The target was ribose 5-phosphate isomerase B from Bacillota, an enzyme that interconverts ribose 5-phosphate and ribulose 5-phosphate. The site comprised a β-strand and the nearby helices and loops, a surface mixing charged and aromatic side chains. The binder was a nanobody (VHH). All structures and binding effects were predicted by computation, and none was measured.

Target sequence: MRKIGLGADHGGYELKEKIKKYLNEKGYELKDYGTFSKDSVDYPDFAKLVAEGVVNKEVDCGMIFCGTGIGISIAANKVKGIRCANLSDTYSAAKSVEHNNCNMIALGGRTVGEEIAYTIVDAYLSAKFEGGRHQKRVDKIMKIEEE

Starting nanobody: QVQLQESGGGLVQAGGSLRLSCAASGRTFSALSLGWYRQAPGKEREFVATINYWGKLNYADSVKGRFTISRDNAKNTVYLQMNSLKPEDTAVYYCAAFIGVLFVSRPLRESDMEYWGQGTQVTVSS

Predicted structure:
Amino acid sequence: MRKIGLGADHGGYELKEKIKKYLNEKGYELKDYGTFSKDSVDYPDFAKLVAEGVVNKEVDCGMIFCGTGIGISIAANKVKGIRCANLSDTYSAAKSVEHNNCNMIALGGRTVGEEIAYTIVDAYLSAKFEGGRHQKRVDKIMKIEEE
Amino acid sequence: QVQLQESGGGLVQAGGSLRLSCAASGRTFSALSLGWYRQAPGKEREFVATINYWGKLNYADSVKGRFTISRDNAKNTVYLQMNSLKPEDTAVYYCAAFIGVLFVSRPLRESDMEYWGQGTQVTVSS
């Protein structure tokens, strides 16, 4: 069973807690890197913790949450080895894996309702990387952070 | 990467007390969930106690009421206070840790620990 890393700032806290419960009930093992309350915190700290968890193989993938998902995804993508997709729909969730081999996703707690978020995480976790020409493009993405 | 170093082991008479310390270096100590495991001669390593990221405590039934785990974030140290020691508490005690909080429907396993110390011997004479 895949182990999933979770992280959020205060704006994503409630959605993170709902996704944690949802995925735990489906039998996923979860590692919650925080935050653990609604108290104001800095989203880059939690993006970094989850991203490092993914790179160090503490977890198989990461899901991170802030108000819109935008800032936390930007921060995660600054960690070498991370491909984080900011998602708000199931088509993009599936494509983030199929075409882009994303090892992290970000959702906005103020912009994505919990029922849609459940469908997004299901689509992300069910999808398979297609390889082929997509691998070549992923390699080019990764080369950018080496330059 | 986290490095853990135990200290405070030794020889003590039954009924006595001992305090183990585990100093952590590397990643921020306050983000760690930490615990103690022990291994008696000829037996498998077993769970003793944990203290998670925000201070929640768990103990093995065999040590409840006698052992207390605590943490001092200023000193990057976790402690195991062992009171009313028995000969069956004789073991090598290991400090162990992982980042964040693990959510699983099963009991915490030793394989969930990501970092381990070298161990410190505790011997309780009868």

Residues were numbered sequentially along each chain, not by an antibody scheme. Each candidate made one change to the running best, which was initially the starting nanobody.

Changing Arg106 to Asn in CDR3 was disfavored by the calculation. The arginine had formed a salt bridge with target Glu29, which a short, neutral amide could not reproduce, and the candidate had no reliable placement on the target.

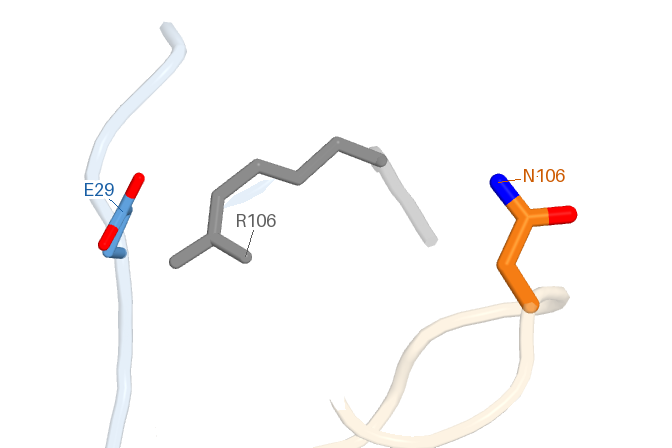
Arg106 to Asn, overlaid on the earlier pose, with the old side chain in gray, the new one in orange and target Glu29 in blue. These views use one predicted model apiece and draw its polar contacts as dashes; the text follows the consensus of the predictions, so the two can differ.

In CDR1, Arg27 to Tyr was also disfavored. Arg27 had paired with target Glu52 and Glu58, and with tyrosine the binding mode became uncertain. This acidic patch probably called for a positive charge.

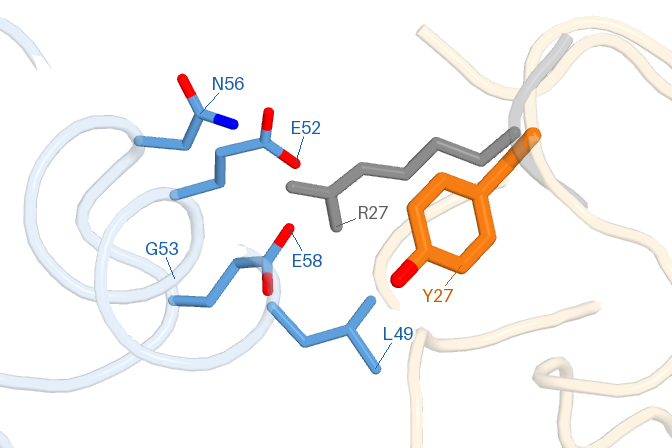
Arg27 to Tyr, overlaid on the earlier pose, with target Leu49, Glu52, Gly53, Asn56 and Glu58.

Ile99 to Val in CDR3 was favored by the calculation and became the running best. Valine kept the backbone hydrogen bond to target Lys31 and the packing against Tyr33, and it also met target Glu58. Further along the loop, binder Phe103 gained contact with target Asn24. Trimming one carbon while keeping a β-branched side chain may have let the loop settle more closely.

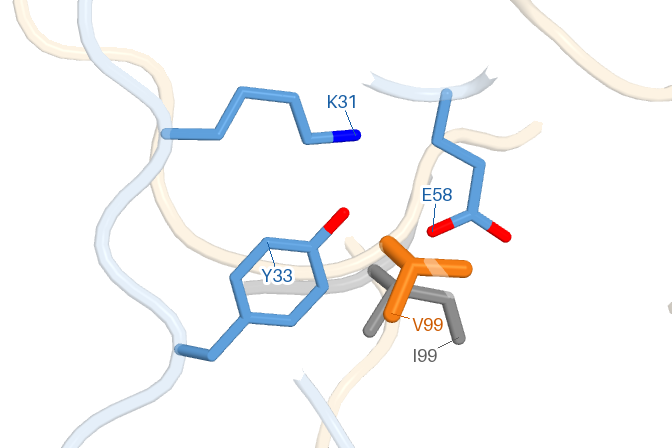
Ile99 to Val, with target Lys31, Tyr33 and Glu58.

Phe103 to Glu, in the same loop, was strongly disfavored. The ring had rested against target Lys20, Asn24 and Leu30, while its main chain hydrogen-bonded to that of Leu30. No dependable complex emerged with glutamate, suggesting that this spot needed nonpolar packing despite the nearby lysine.

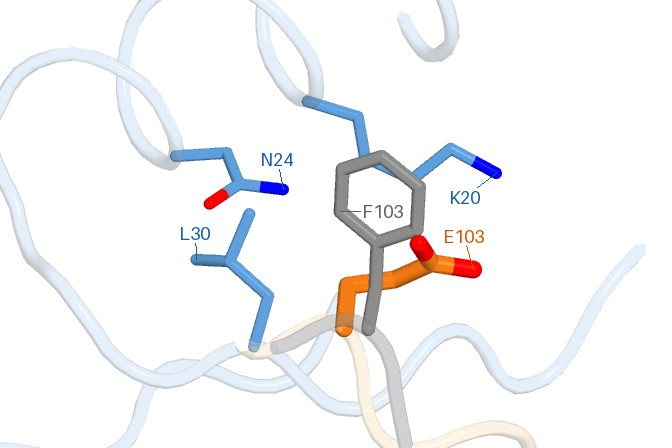
Phe103 to Glu, with target Lys20, Asn24 and Leu30.

With Glu114 changed to Arg in CDR3, the candidate was strongly disfavored. Glu114 had formed a salt bridge with target Lys31 while lying against the like-charged target Glu58. Arginine might have complemented Glu58, but no clear pose was found, so the pairing with Lys31 appeared to matter more.

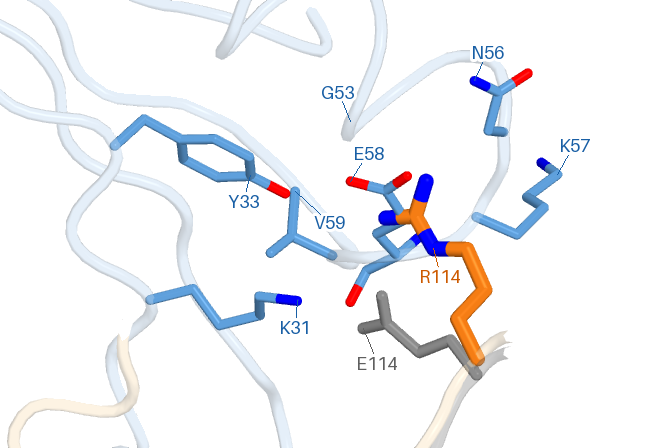
Glu114 to Arg, overlaid on the earlier pose, with target residues including Lys31, Lys57 and Glu58.

Phe103 to Val was neither favored nor disfavored, and the running best kept phenylalanine. Valine preserved the packing against target Lys20 and Leu30 and the main-chain bond to Leu30. Contact with target Asn24 disappeared, as did a hydrogen bond from binder Arg27 to the backbone of target Leu49. Set beside the glutamate result, this suggested that nonpolar character mattered more here than an aromatic ring.

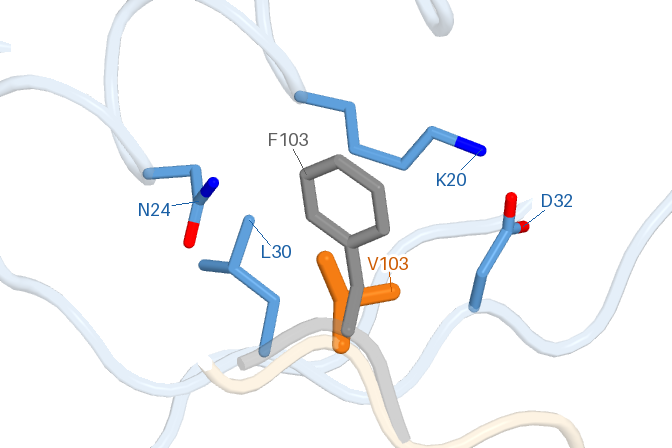
Phe103 to Val, with target Lys20, Asn24, Leu30 and Asp32.

Glu114 to Ile was heavily disfavored by the calculation. Isoleucine removed the like charge beside target Glu58 but also gave up the salt bridge to target Lys31, and the nanobody could not be placed with confidence. Nonpolar bulk was apparently no substitute for the carboxylate.

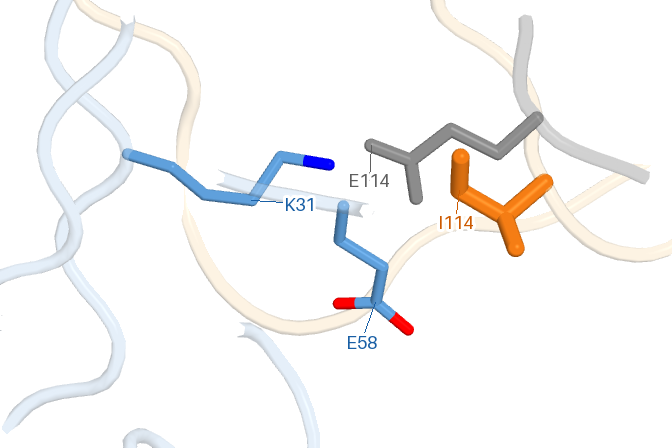
Glu114 to Ile, with target Lys31 and Glu58.

The change of Arg106 to Lys was strongly disfavored. Lysine kept the positive charge that had paired with target Glu29, yet the pose was poorly defined. Charge alone thus seemed insufficient, and arginine's reach or its broad hydrogen-bonding group may have mattered.

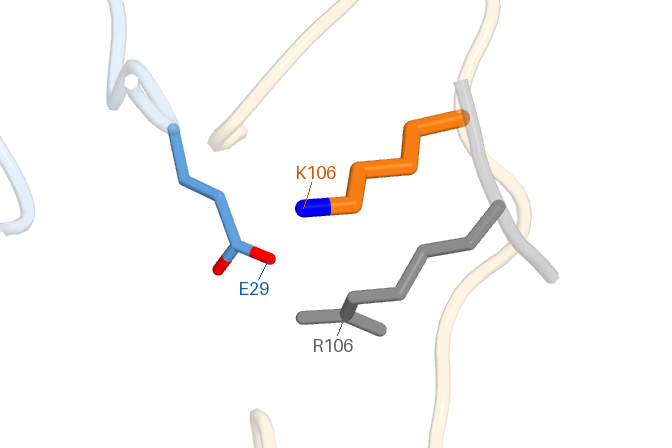
Arg106 to Lys, overlaid on the earlier pose, with target Glu29.

At the same position, Arg106 to His was disfavored by a wide margin. Being shorter and mostly uncharged at neutral pH, histidine was unlikely to maintain the bridge to target Glu29, and it gave no trustworthy arrangement of the two proteins.

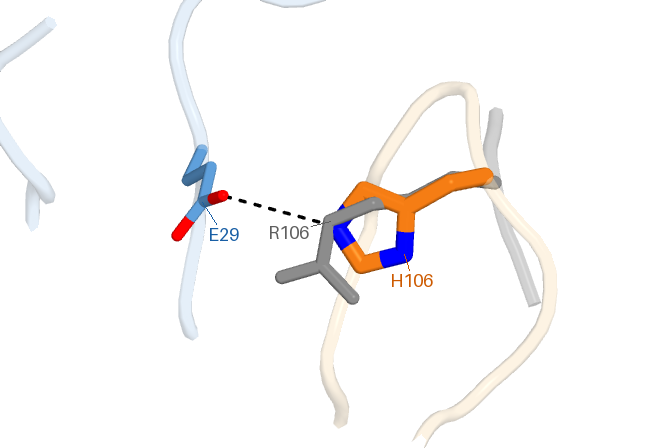
Arg106 to His, with target Glu29.

For Val104 to Glu in CDR3, the calculation strongly disfavored the change. Valine had lain against target Glu29, so the replacement would have put one carboxylate beside another. Repulsion was a plausible cause, although the modelled complex was too uncertain to show it.

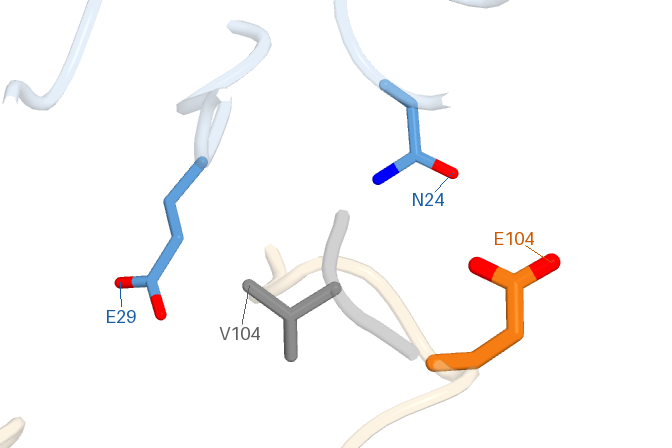
Val104 to Glu, overlaid on the earlier pose, with target Asn24 and Glu29.

Trp54 to Phe in CDR2 was strongly favored and joined Val99 in the running best. Both rings packed against target Phe36, so the contacts alone did not explain the size of the gain. The smaller, wholly nonpolar ring may have fitted that aromatic partner better.

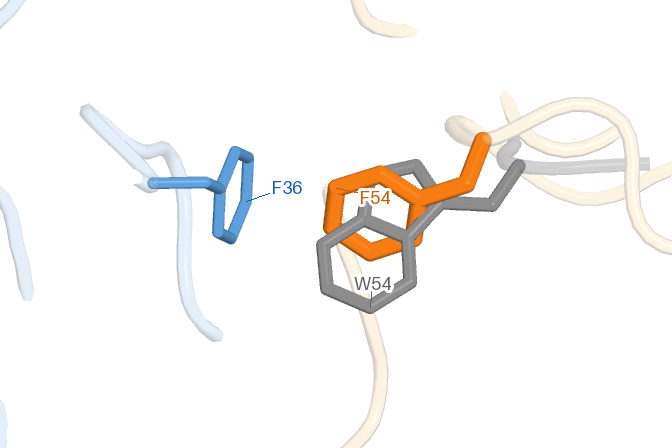
Trp54 to Phe, with target Phe36.

Changing Phe98 to Arg in CDR3 gave a strongly disfavored candidate. Phenylalanine had only grazed target Lys31, yet arginine left the nanobody without a well-defined position. A positive charge near that lysine, or a disturbance of the loop itself, could have been responsible.

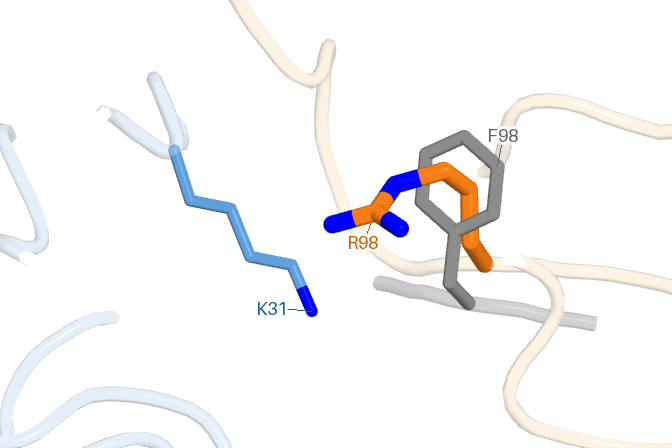
Phe98 to Arg, with target Lys31.

Glu114 to Lys was also strongly disfavored. It replaced the salt-bridge partner of target Lys31 with a like charge, and no reliable pose resulted. Together with arginine and isoleucine, lysine pointed to a need for an acidic side chain here.

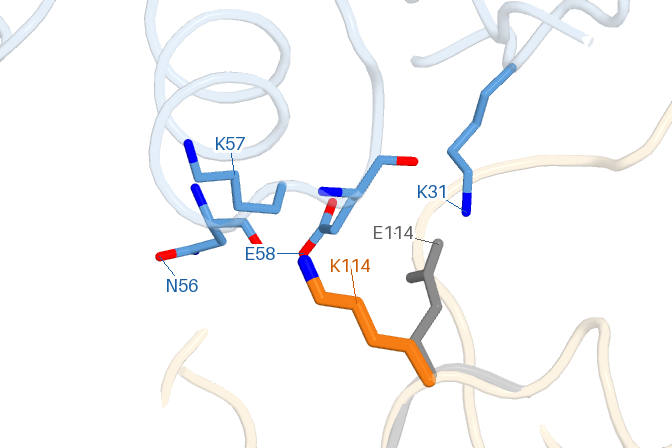
Glu114 to Lys, overlaid on the earlier pose, with target Lys31, Asn56, Lys57 and Glu58.

Phe98 to Leu was favored by the calculation and was carried forward with Val99 and Phe54. Like phenylalanine, leucine made only marginal contact with target Lys31, but the rest of the loop differed. Binder Leu102 gained packing against Lys31, while binder Val104 and Arg106 lost their packing and salt bridge, respectively, with target Glu29. A smaller nonpolar residue may have acted indirectly by reshaping CDR3. The Glu29 bridge was dispensable in this setting, so its loss may not have been the whole reason for the earlier outcomes at position 106.

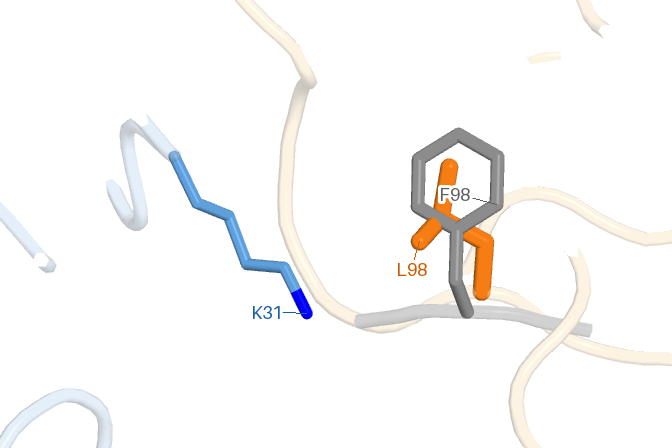
Phe98 to Leu, with target Lys31.

In CDR2, Phe54 to Tyr was strongly disfavored. Tyrosine still lay against target Phe36, leaving no lost contact to account for the result. Tyrosine and tryptophan are both larger than phenylalanine and both carry a polar group, and either feature may have suited this position poorly.

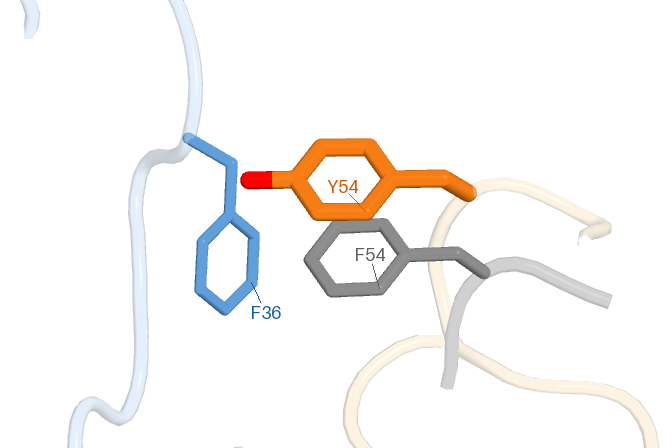
Phe54 to Tyr, with target Phe36.

Tyr115 to Lys, at the end of CDR3, was disfavored by a large margin. The tyrosine had both hydrogen-bonded to target Glu58 and packed against it. Lysine offered a complementary charge but yielded no convincing complex, suggesting that charge could not replace the ring and its hydroxyl.

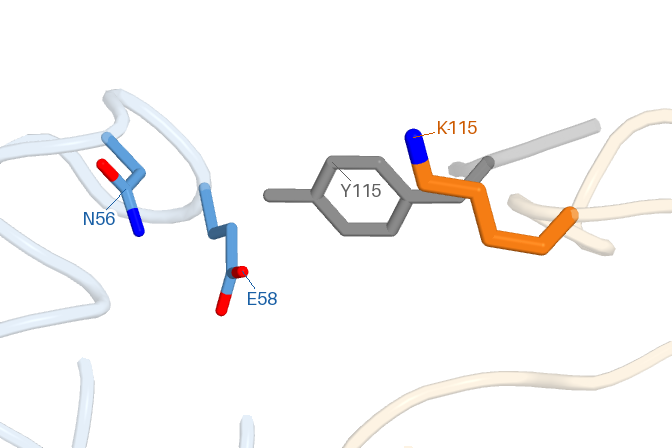
Tyr115 to Lys, with target Asn56 and Glu58.

Val99 to His was strongly disfavored by the calculation. Valine had fitted against target Tyr33 and Glu58 while making a backbone hydrogen bond to target Lys31, whereas histidine left the pose unresolved. A larger, more polar ring was probably hard to accommodate where even isoleucine had ranked below valine.

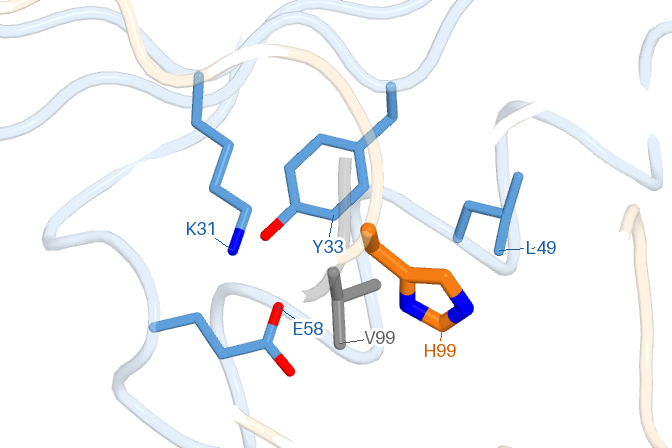
Val99 to His, with target Lys31, Tyr33, Leu49 and Glu58.

The best design overall combined Trp54 to Phe, Phe98 to Leu and Ile99 to Val. It was strongly favored over the starting nanobody, and its interface was predicted with confidence.

Final nanobody: QVQLQESGGGLVQAGGSLRLSCAASGRTFSALSLGWYRQAPGKEREFVATINYFGKLNYADSVKGRFTISRDNAKNTVYLQMNSLKPEDTAVYYCAALVGVLFVSRPLRESDMEYWGQGTQVTVSS

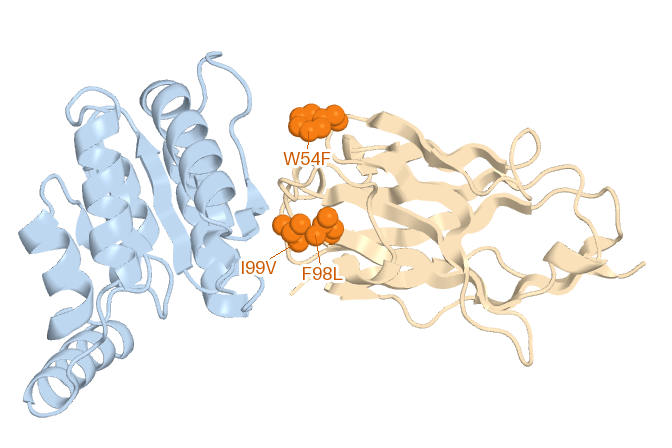
The whole final complex, with the target in pale blue, the binder in pale orange and the side chains that differ from the start as orange spheres.

Taken together, the predictions favored a binder whose CDR3 followed the target strand, with backbone hydrogen bonds from binder positions 99, 101 and 103 to target Lys31, Asp32 and Leu30, respectively. The preferred packing residues were nonpolar and no larger than needed: valine at 99, leucine at 98, and phenylalanine at 54, which joined binder Tyr53 and Val101 around target Phe36. Position 103 accepted either phenylalanine or valine. On the polar side, the predictions favored arginine at 27 for target Glu52 and Glu58, glutamate at 114 for target Lys31, and tyrosine at 115 for target Glu58.

The changes to avoid, by the same predictions, were a charge such as arginine at 98, glutamate at 103 or 104 or lysine at 115, larger rings with polar groups at 54 or 99, and loss of the charge at 27 or 114. Arginine was preferred to every replacement tried at 106, although its salt bridge was absent from the final model. A nearby opposite charge on the target was not enough to make a charged replacement favorable.